The binder covered a helical face of the Pre-mRNA-splicing factor Syf1-like N-terminal HAT-repeats domain-containing protein, from Bilateria. Tyrosine, leucine and methionine side chains formed a hydrophobic middle on this surface, bordered by lysines, arginines, histidines and a glutamate. The starting design, an 83-residue minibinder, lay across it with its second and third helices and the loop between them.

Target sequence: MCSTMAEEDDLQYEEEILRNPYSVKCWMRYIEFKQSASAHALNLIYERALKELPGSYKLWYAYLKQRRKQVKRRCLTDPAFEEVNNCHERALVFMHKVKLLIRTG

Starting binder sequence: MSRSERRLFRALRRALRGFPRRIVEAGRDFLDLVIDGHMEADDAADMIEVFGMAEAEGRRHPRRARRNLRRLRREIRRYAREQ

A model of the two together, with the target as the first chain:
Amino acid sequence: MCSTMAEEDDLQYEEEILRNPYSVKCWMRYIEFKQSASAHALNLIYERALKELPGSYKLWYAYLKQRRKQVKRRCLTDPAFEEVNNCHERALVFMHKVKLLIRTG
Amino acid sequence: MSRSERRLFRALRRALRGFPRRIVEAGRDFLDLVIDGHMEADDAADMIEVFGMAEAEGRRHPRRARRNLRRLRREIRRYAREQ
Repeated sequence: MCSTMAEEDDLQYEEEILRNPYSVKCWMRYIEFKQSASAHALNLIYERALKELPGSYKLWYAYLKQRRKQVKRRCLTDPAFEEVNNCHERALVFMHKVKLLIRTG
Repeated sequence: MSRSERRLFRALRRALRGFPRRIVEAGRDFLDLVIDGHMEADDAADMIEVFGMAEAEGRRHPRRARRNLRRLRREIRRYAREQ
């Protein structure tokens, strides 16, 4: 039997996200709930949130801090460092897009 | 540019001296957004710090770089209080 009970605990957060996909607070509560989950699972939730809210400085800040923590004790040649560096570069691109939208608004 | 704005950008330039240009320019962009009222001061400080701390880990004097970044956060908060 797969661990469907863990998925049941997620359901109240997933339902709230369905109702409020553009609420940074809803995503952050879900992320806090999943803090003990695997790095992969947690990163997926962040990526989902940032797909809906790519201009959220709070979400990017929390995500980038988490990604750096996840690689802190690894060898510098580990491919995981490149993934984290690419994530930082993506954040810079989205932050530039936010600046352009405000300038034209 | 006001005296408080000049002080703020001077602090940014000092904290990010020698950092890659893309990081320095991002820092300037965040502060411009604060000045224009489009970004909260604490959010800008957080973003500058997360990019700055990542870069500081590879620098010759990482503790000094981190200390300068924390000082920059204090200057950003001071600017916000003065508004």

Every structure and every effect on binding described here was computed rather than measured. Each round edited the running best, which at first was the starting design.

## Round 1: positions 22, 30 and 33

The binder's second helix took three edits: Arg22 to Ile, Phe30 to Met and Leu33 to Gln. Arg22 had touched the target's Leu92 and formed a salt bridge with Glu89, Phe30 had rested on Tyr57 and Met95, and Leu33 on Ile102. The variant was predicted to bind far more loosely than the running best. It could not be placed reliably on the target. Losing a charge pair, an aromatic ring and a hydrophobic side chain together may have been too much.

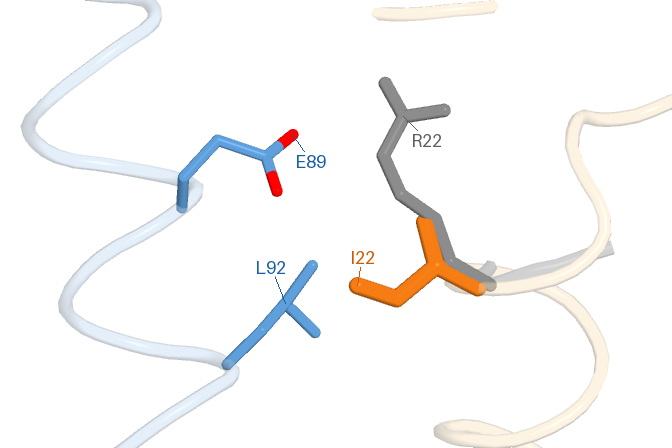
Arg22 to Ile, overlaid on the earlier pose near Glu89 and Leu92, with the old side chain gray, the new one orange and target residues blue. These views use one predicted model apiece and draw its polar contacts as dashes; the text follows the consensus of the predictions, so the two can differ.

## Round 2: position 46

Asp46, which lay against the target's Tyr61 from the third helix, was changed to Glu. Given this edit, the binder was expected to bind much worse. Glu46 still touched Tyr61, while the binder's Asp36 gained a salt bridge with Arg103 and its Ala54 lost contact with Arg68. The longer side chain may have shifted the helix, but these contacts hardly explained so large a drop.

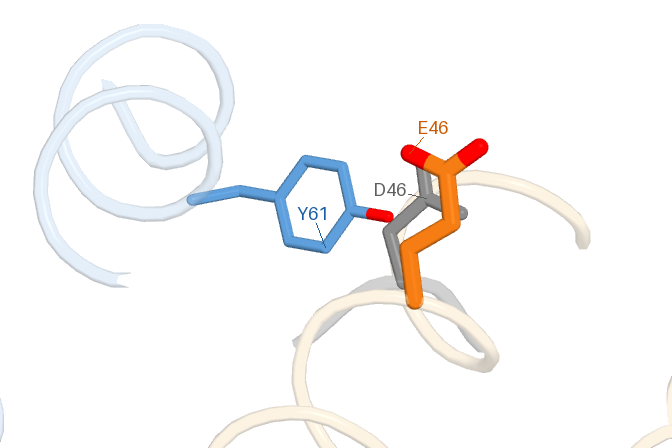
Asp46 to Glu beside the target's Tyr61.

## Round 3: positions 33, 47 and 51

Leu33 to Phe, next to the target's Ile102, accompanied Met47 to Ile and Phe51 to Val. In the third helix, Met47 had contacted Tyr57, Tyr61 and Met95, and Phe51 had nestled among Leu64, His88, Ala91 and Leu92. The set was computed to be strongly unfavorable for binding. No dependable pose emerged. Shorter, branched side chains at 47 and 51 plausibly left the hydrophobic middle underfilled, although Phe33 may have contributed.

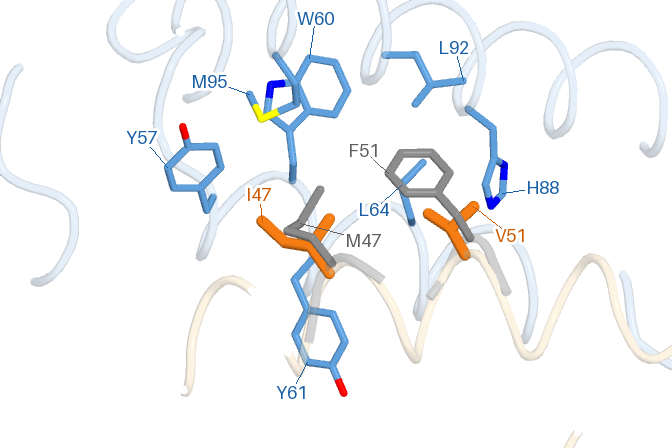
Met47 to Ile and Phe51 to Val, overlaid on the earlier pose near Tyr57, Tyr61, Leu64, His88, Leu92 and Met95.

## Round 4: positions 29, 33 and 54

The edits were Asp29 to Trp, Leu33 to Phe and Ala54 to Val. Asp29 had formed a salt bridge with the target's Lys99, Leu33 had touched Ile102, and Ala54 had met Arg68. Modelled binding was far looser than for the running best. The binder's placement became uncertain, perhaps because all three side chains grew and Lys99 lost an acidic partner.

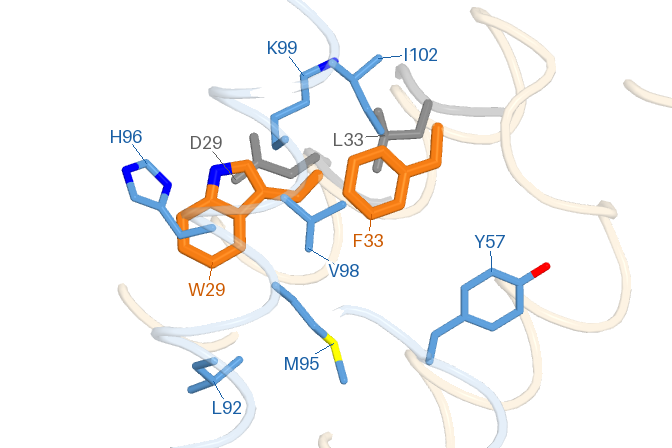
Asp29 to Trp and Leu33 to Phe near the target's His96, Lys99 and Ile102.

## Round 5: positions 43 and 54

Asp43 to Glu and Ala54 to Glu altered opposite ends of the third helix, where Asp43 had paired with the target's Lys58 and Ala54 had touched Arg68. With these edits, the binder was predicted to bind much worse. The model settled on no trustworthy arrangement. Both glutamates were near positive partners, so matching charges apparently did not suffice.

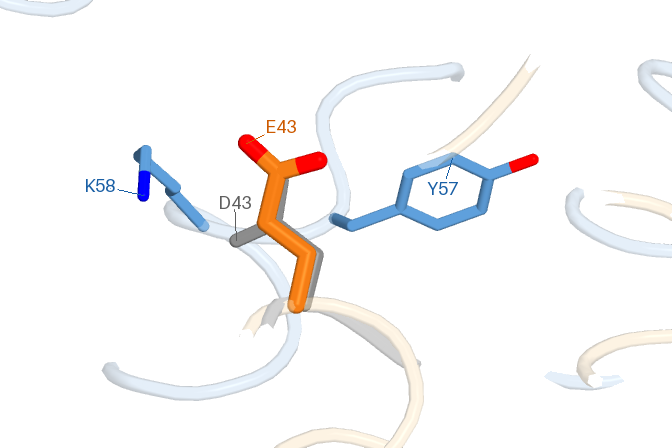
Asp43 to Glu, overlaid on the earlier pose beside Tyr57 and Lys58.

## Round 6: position 50

Val50, in the third helix against the target's Tyr61 and Leu64, was changed to Leu. The edit was predicted to be favorable for binding. Leu50 kept those neighbors, reached Lys65 and made a backbone hydrogen bond to Arg68. Elsewhere, the binder's Asp29 gained a hydrogen bond to His96, while Phe51 drew away from Ala91 and Ala54 from Arg68. Leucine reaches farther than valine and suits a helix better, so it probably filled this patch more completely. The variant became the running best.

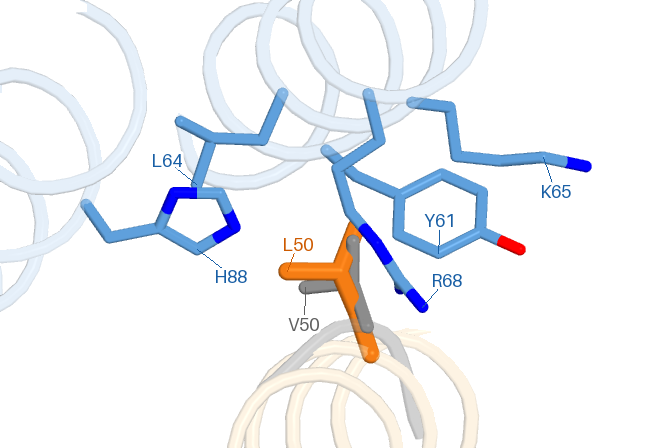
Val50 to Leu among the target's Tyr61, Leu64, Lys65, Arg68 and His88.

## Round 7: positions 36 and 50

Asp36 to Lys was paired with Leu50 to Phe. Asp36 had only grazed the target's Arg103, whereas Leu50 had engaged Tyr61, Leu64, Lys65 and Arg68. The computed binding was much looser than that of the running best. No reliable complex resulted. Lysine could have been repelled by Arg103, or the rigid ring could have crowded the space that leucine occupied.

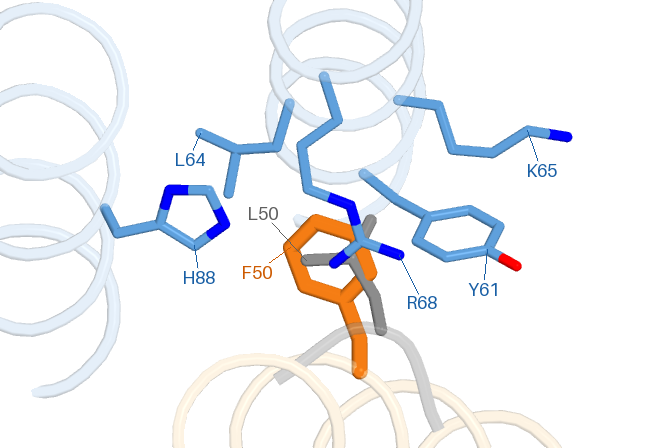
Leu50 to Phe near the target's Tyr61, Leu64, Lys65, Arg68 and His88.

## Round 8: positions 25 and 32

Glu25 to Ile and Asp32 to Glu both fell in the second helix. Glu25 had made no lasting target contact, while Asp32 had lain against Lys99 and formed salt bridges with it and Arg103. Given this pair, the binder was expected to bind better. Glu32 kept the same partners, and Ile25 brushed His96. Glutamate may have reached the basic residues more comfortably, or isoleucine may have added a little packing. Both edits were carried forward, their separate contributions unknown.

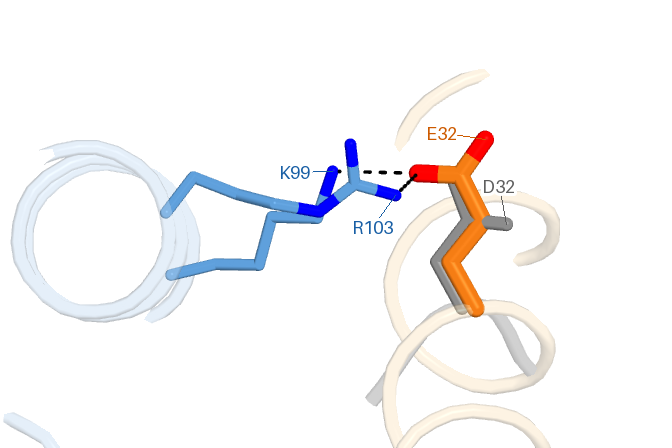
Asp32 to Glu facing the target's Lys99 and Arg103.

## Round 9: positions 22 and 39

Arg22 to Ile returned, now with Met39 to Leu in the loop. Arg22 had contacted the target's Leu92 and paired with Glu89, and Met39 had rested on Tyr57. The combination was predicted to be unfavorable for binding. Leu39 still met Tyr57 and Ile22 still met Leu92, but the link to Glu89 disappeared. That missing salt bridge was a plausible cause, although Leu39 could have shared the cost.

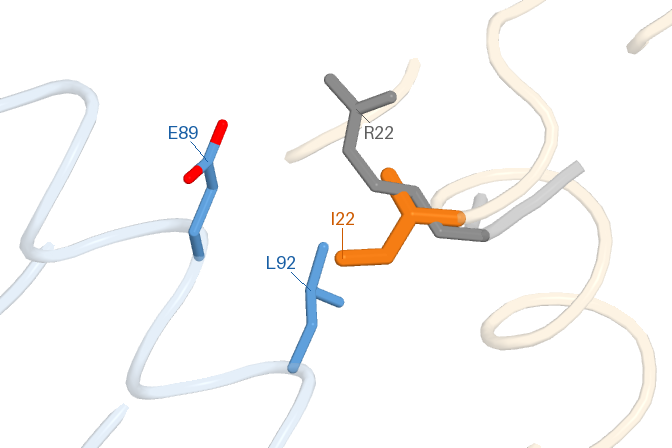
Arg22 to Ile beside the target's Glu89 and Leu92.

## Round 10: positions 22, 26 and 46

This round combined Arg22 to Tyr, Ala26 to Met and Asp46 to Ala. Arg22 had engaged the target's Glu89 and Leu92, Ala26 had skimmed Leu92, and Asp46 had touched Tyr61. The variant was modelled as a far looser binder than the running best. Its position on the target was unresolved. Tyrosine could not supply arginine's charge, methionine may have crowded Leu92, and alanine offered Tyr61 less surface.

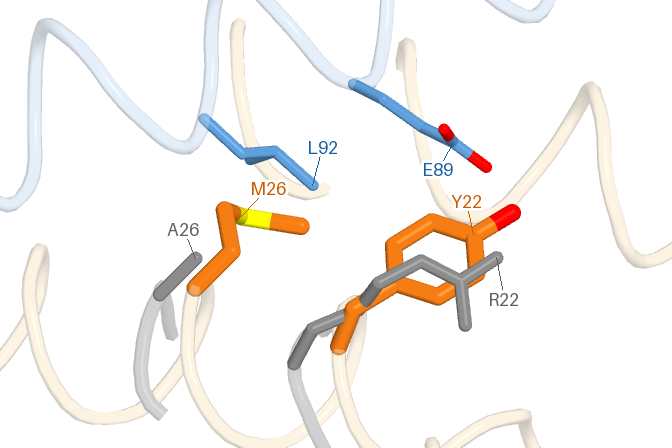
Arg22 to Tyr and Ala26 to Met near the target's Glu89 and Leu92.

## Round 11: positions 22 and 54

Arg22 to Lys changed the partner of the target's Glu89 and Leu92, and Ala54 to Ile replaced a residue at the fringe of Arg68. So edited, the binder was expected to bind much worse. Lys22 preserved arginine's contacts, salt bridge included. Ile54 pressed on Arg68 and His88, and the binder's Leu33 gained contact with Ile102, but Leu50 lost its backbone hydrogen bond to Arg68. Bulk at 54 may have displaced Arg68, though a cost from lysine could not be excluded.

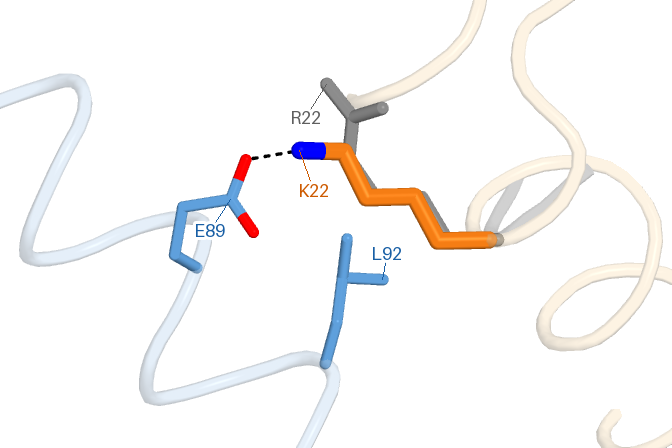
Arg22 to Lys beside the target's Glu89 and Leu92.

## Round 12: positions 38, 39 and 50

His38 to Arg and Met39 to Arg, both in the loop, joined Leu50 to Ile. His38 had touched the target's Ile102, Met39 had touched Tyr57, and Leu50 had spanned Tyr61, Leu64, Lys65 and Arg68. These edits were computed to be highly unfavorable for binding. No credible pose was found. The arginines may have clashed with an already basic surface, and isoleucine branches close to the backbone, as the original valine did.

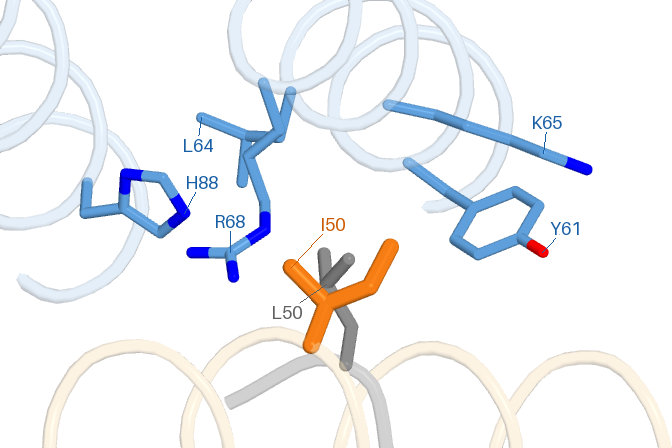
Leu50 to Ile near the target's Tyr61, Leu64, Lys65, Arg68 and His88.

## Round 13: positions 32, 43 and 50

The edits were Glu32 to Lys, Asp43 to Asn and Leu50 to Phe. Glu32 had paired with the target's Lys99 and Arg103, Asp43 had paired with Lys58 while touching Tyr57, and Leu50 had occupied the patch around Tyr61 and Leu64. Predicted binding fell far below that of the running best. The binder's orientation was left in doubt. Reversing one acidic charge and erasing another likely undermined the salt bridges, possibly compounded by the ring at 50.

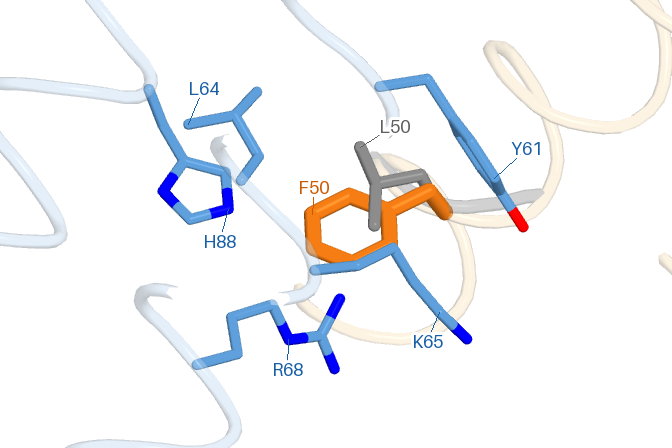
Leu50 to Phe, overlaid on the earlier pose near Tyr61, Leu64, Lys65, Arg68 and His88.

## Round 14: position 38

His38, which leaned on the target's Ile102 from the loop, was changed to Asn. With this edit, the binder was expected to bind about as well as before. Asn38 left Ile102 and just reached Tyr57, while the binder's Ile25 settled against His96. The histidine's contact was apparently minor or readily offset. The running best kept His38.

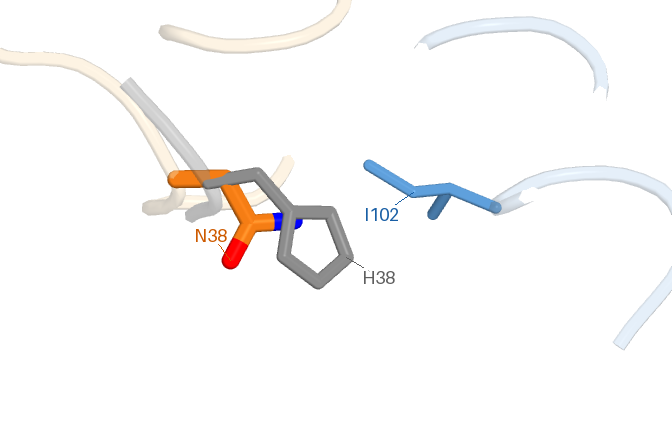
His38 to Asn near the target's Ile102.

## Round 15: positions 32, 33 and 51

Glu32 to Val and Leu33 to Val came with Phe51 to His. Glu32 had bridged the target's Lys99 and Arg103, Leu33 had lain against Lys99, and Phe51 had sat among Leu64, His88, Leu92 and Met95. The trio was predicted to be very unfavorable for binding. It yielded no convincing placement. Lost salt bridges, adjacent valines in a helix and a polar ring in a hydrophobic pocket were all possible causes.

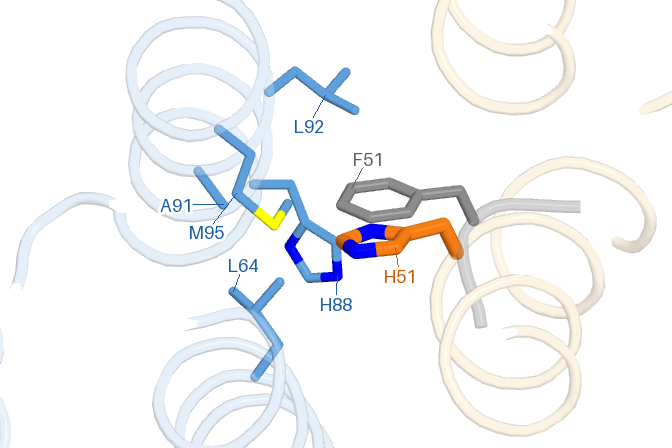
Phe51 to His, overlaid on the earlier pose among Leu64, His88, Ala91, Leu92 and Met95.

## Round 16: positions 31, 46 and 56

Leu31 to Val, Asp46 to Asn and Ala56 to Pro were made together. Asp46 had touched the target's Tyr61, while Leu31 in the second helix and Ala56 in the fourth had no persistent target contact. The variant was predicted to bind more tightly than the running best. Asn46 stayed on Tyr61, and Val31 and Pro56 remained clear of the target. The binder's Asp29 gained packing against His96, although its Glu55 approached the like-charged Glu89.

Asparagine retained aspartate's length without its charge, which may have suited the aromatic neighbor, and proline may have steadied the start of the fourth helix. No edit was isolated, and all three were kept.

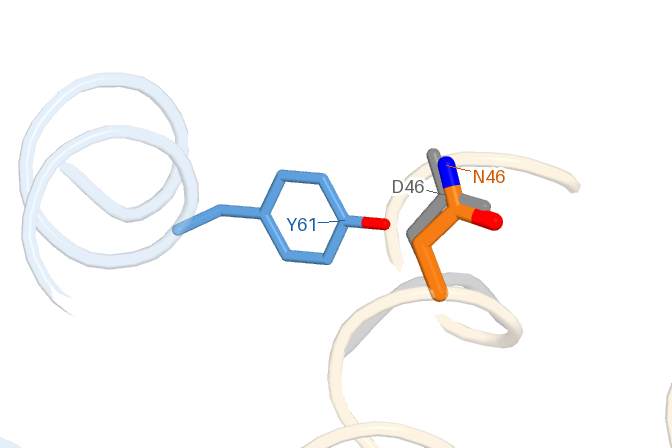
Asp46 to Asn beside the target's Tyr61.

## What the predictions favor

The best design overall came from round 16 and carried Ile25, Val31, Glu32, Asn46, Leu50 and Pro56. It was predicted to bind far better than the start, with a confidently modelled interface.

Final binder sequence: MSRSERRLFRALRRALRGFPRRIVIAGRDFVELVIDGHMEADDAANMIELFGMAEPEGRRHPRRARRNLRRLRREIRRYAREQ

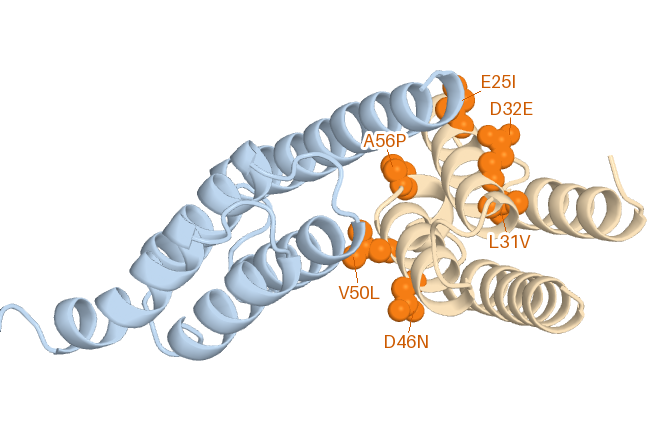
The final complex, with the target pale blue, the binder pale orange and side chains that differ from the start as orange spheres.

The predictions favored a hydrophobic center, with the binder's Phe30, Met39, Met47 and Phe51 covering the target's Tyr57, Tyr61, Leu64, Leu92 and Met95. Beside them, leucine in place of valine at 50 was the only gain traced to a single edit. Around this center they favored complementary charges: acidic binder residues at 29, 32 and 36 facing Lys99 and Arg103, Asp43 facing Lys58, and Arg22 facing Glu89. Position 46 appeared to prefer a short polar side chain against Tyr61, while 38 accepted histidine or asparagine.

The clearest edit to avoid was glutamate at 46. Predicted binding also suffered in variants that added positive charge near the basic rim, enlarged Ala54, replaced Arg22 or Leu33, put Phe or Ile at 50, or made the center smaller or more polar, although these warnings all rested on edits made in combination.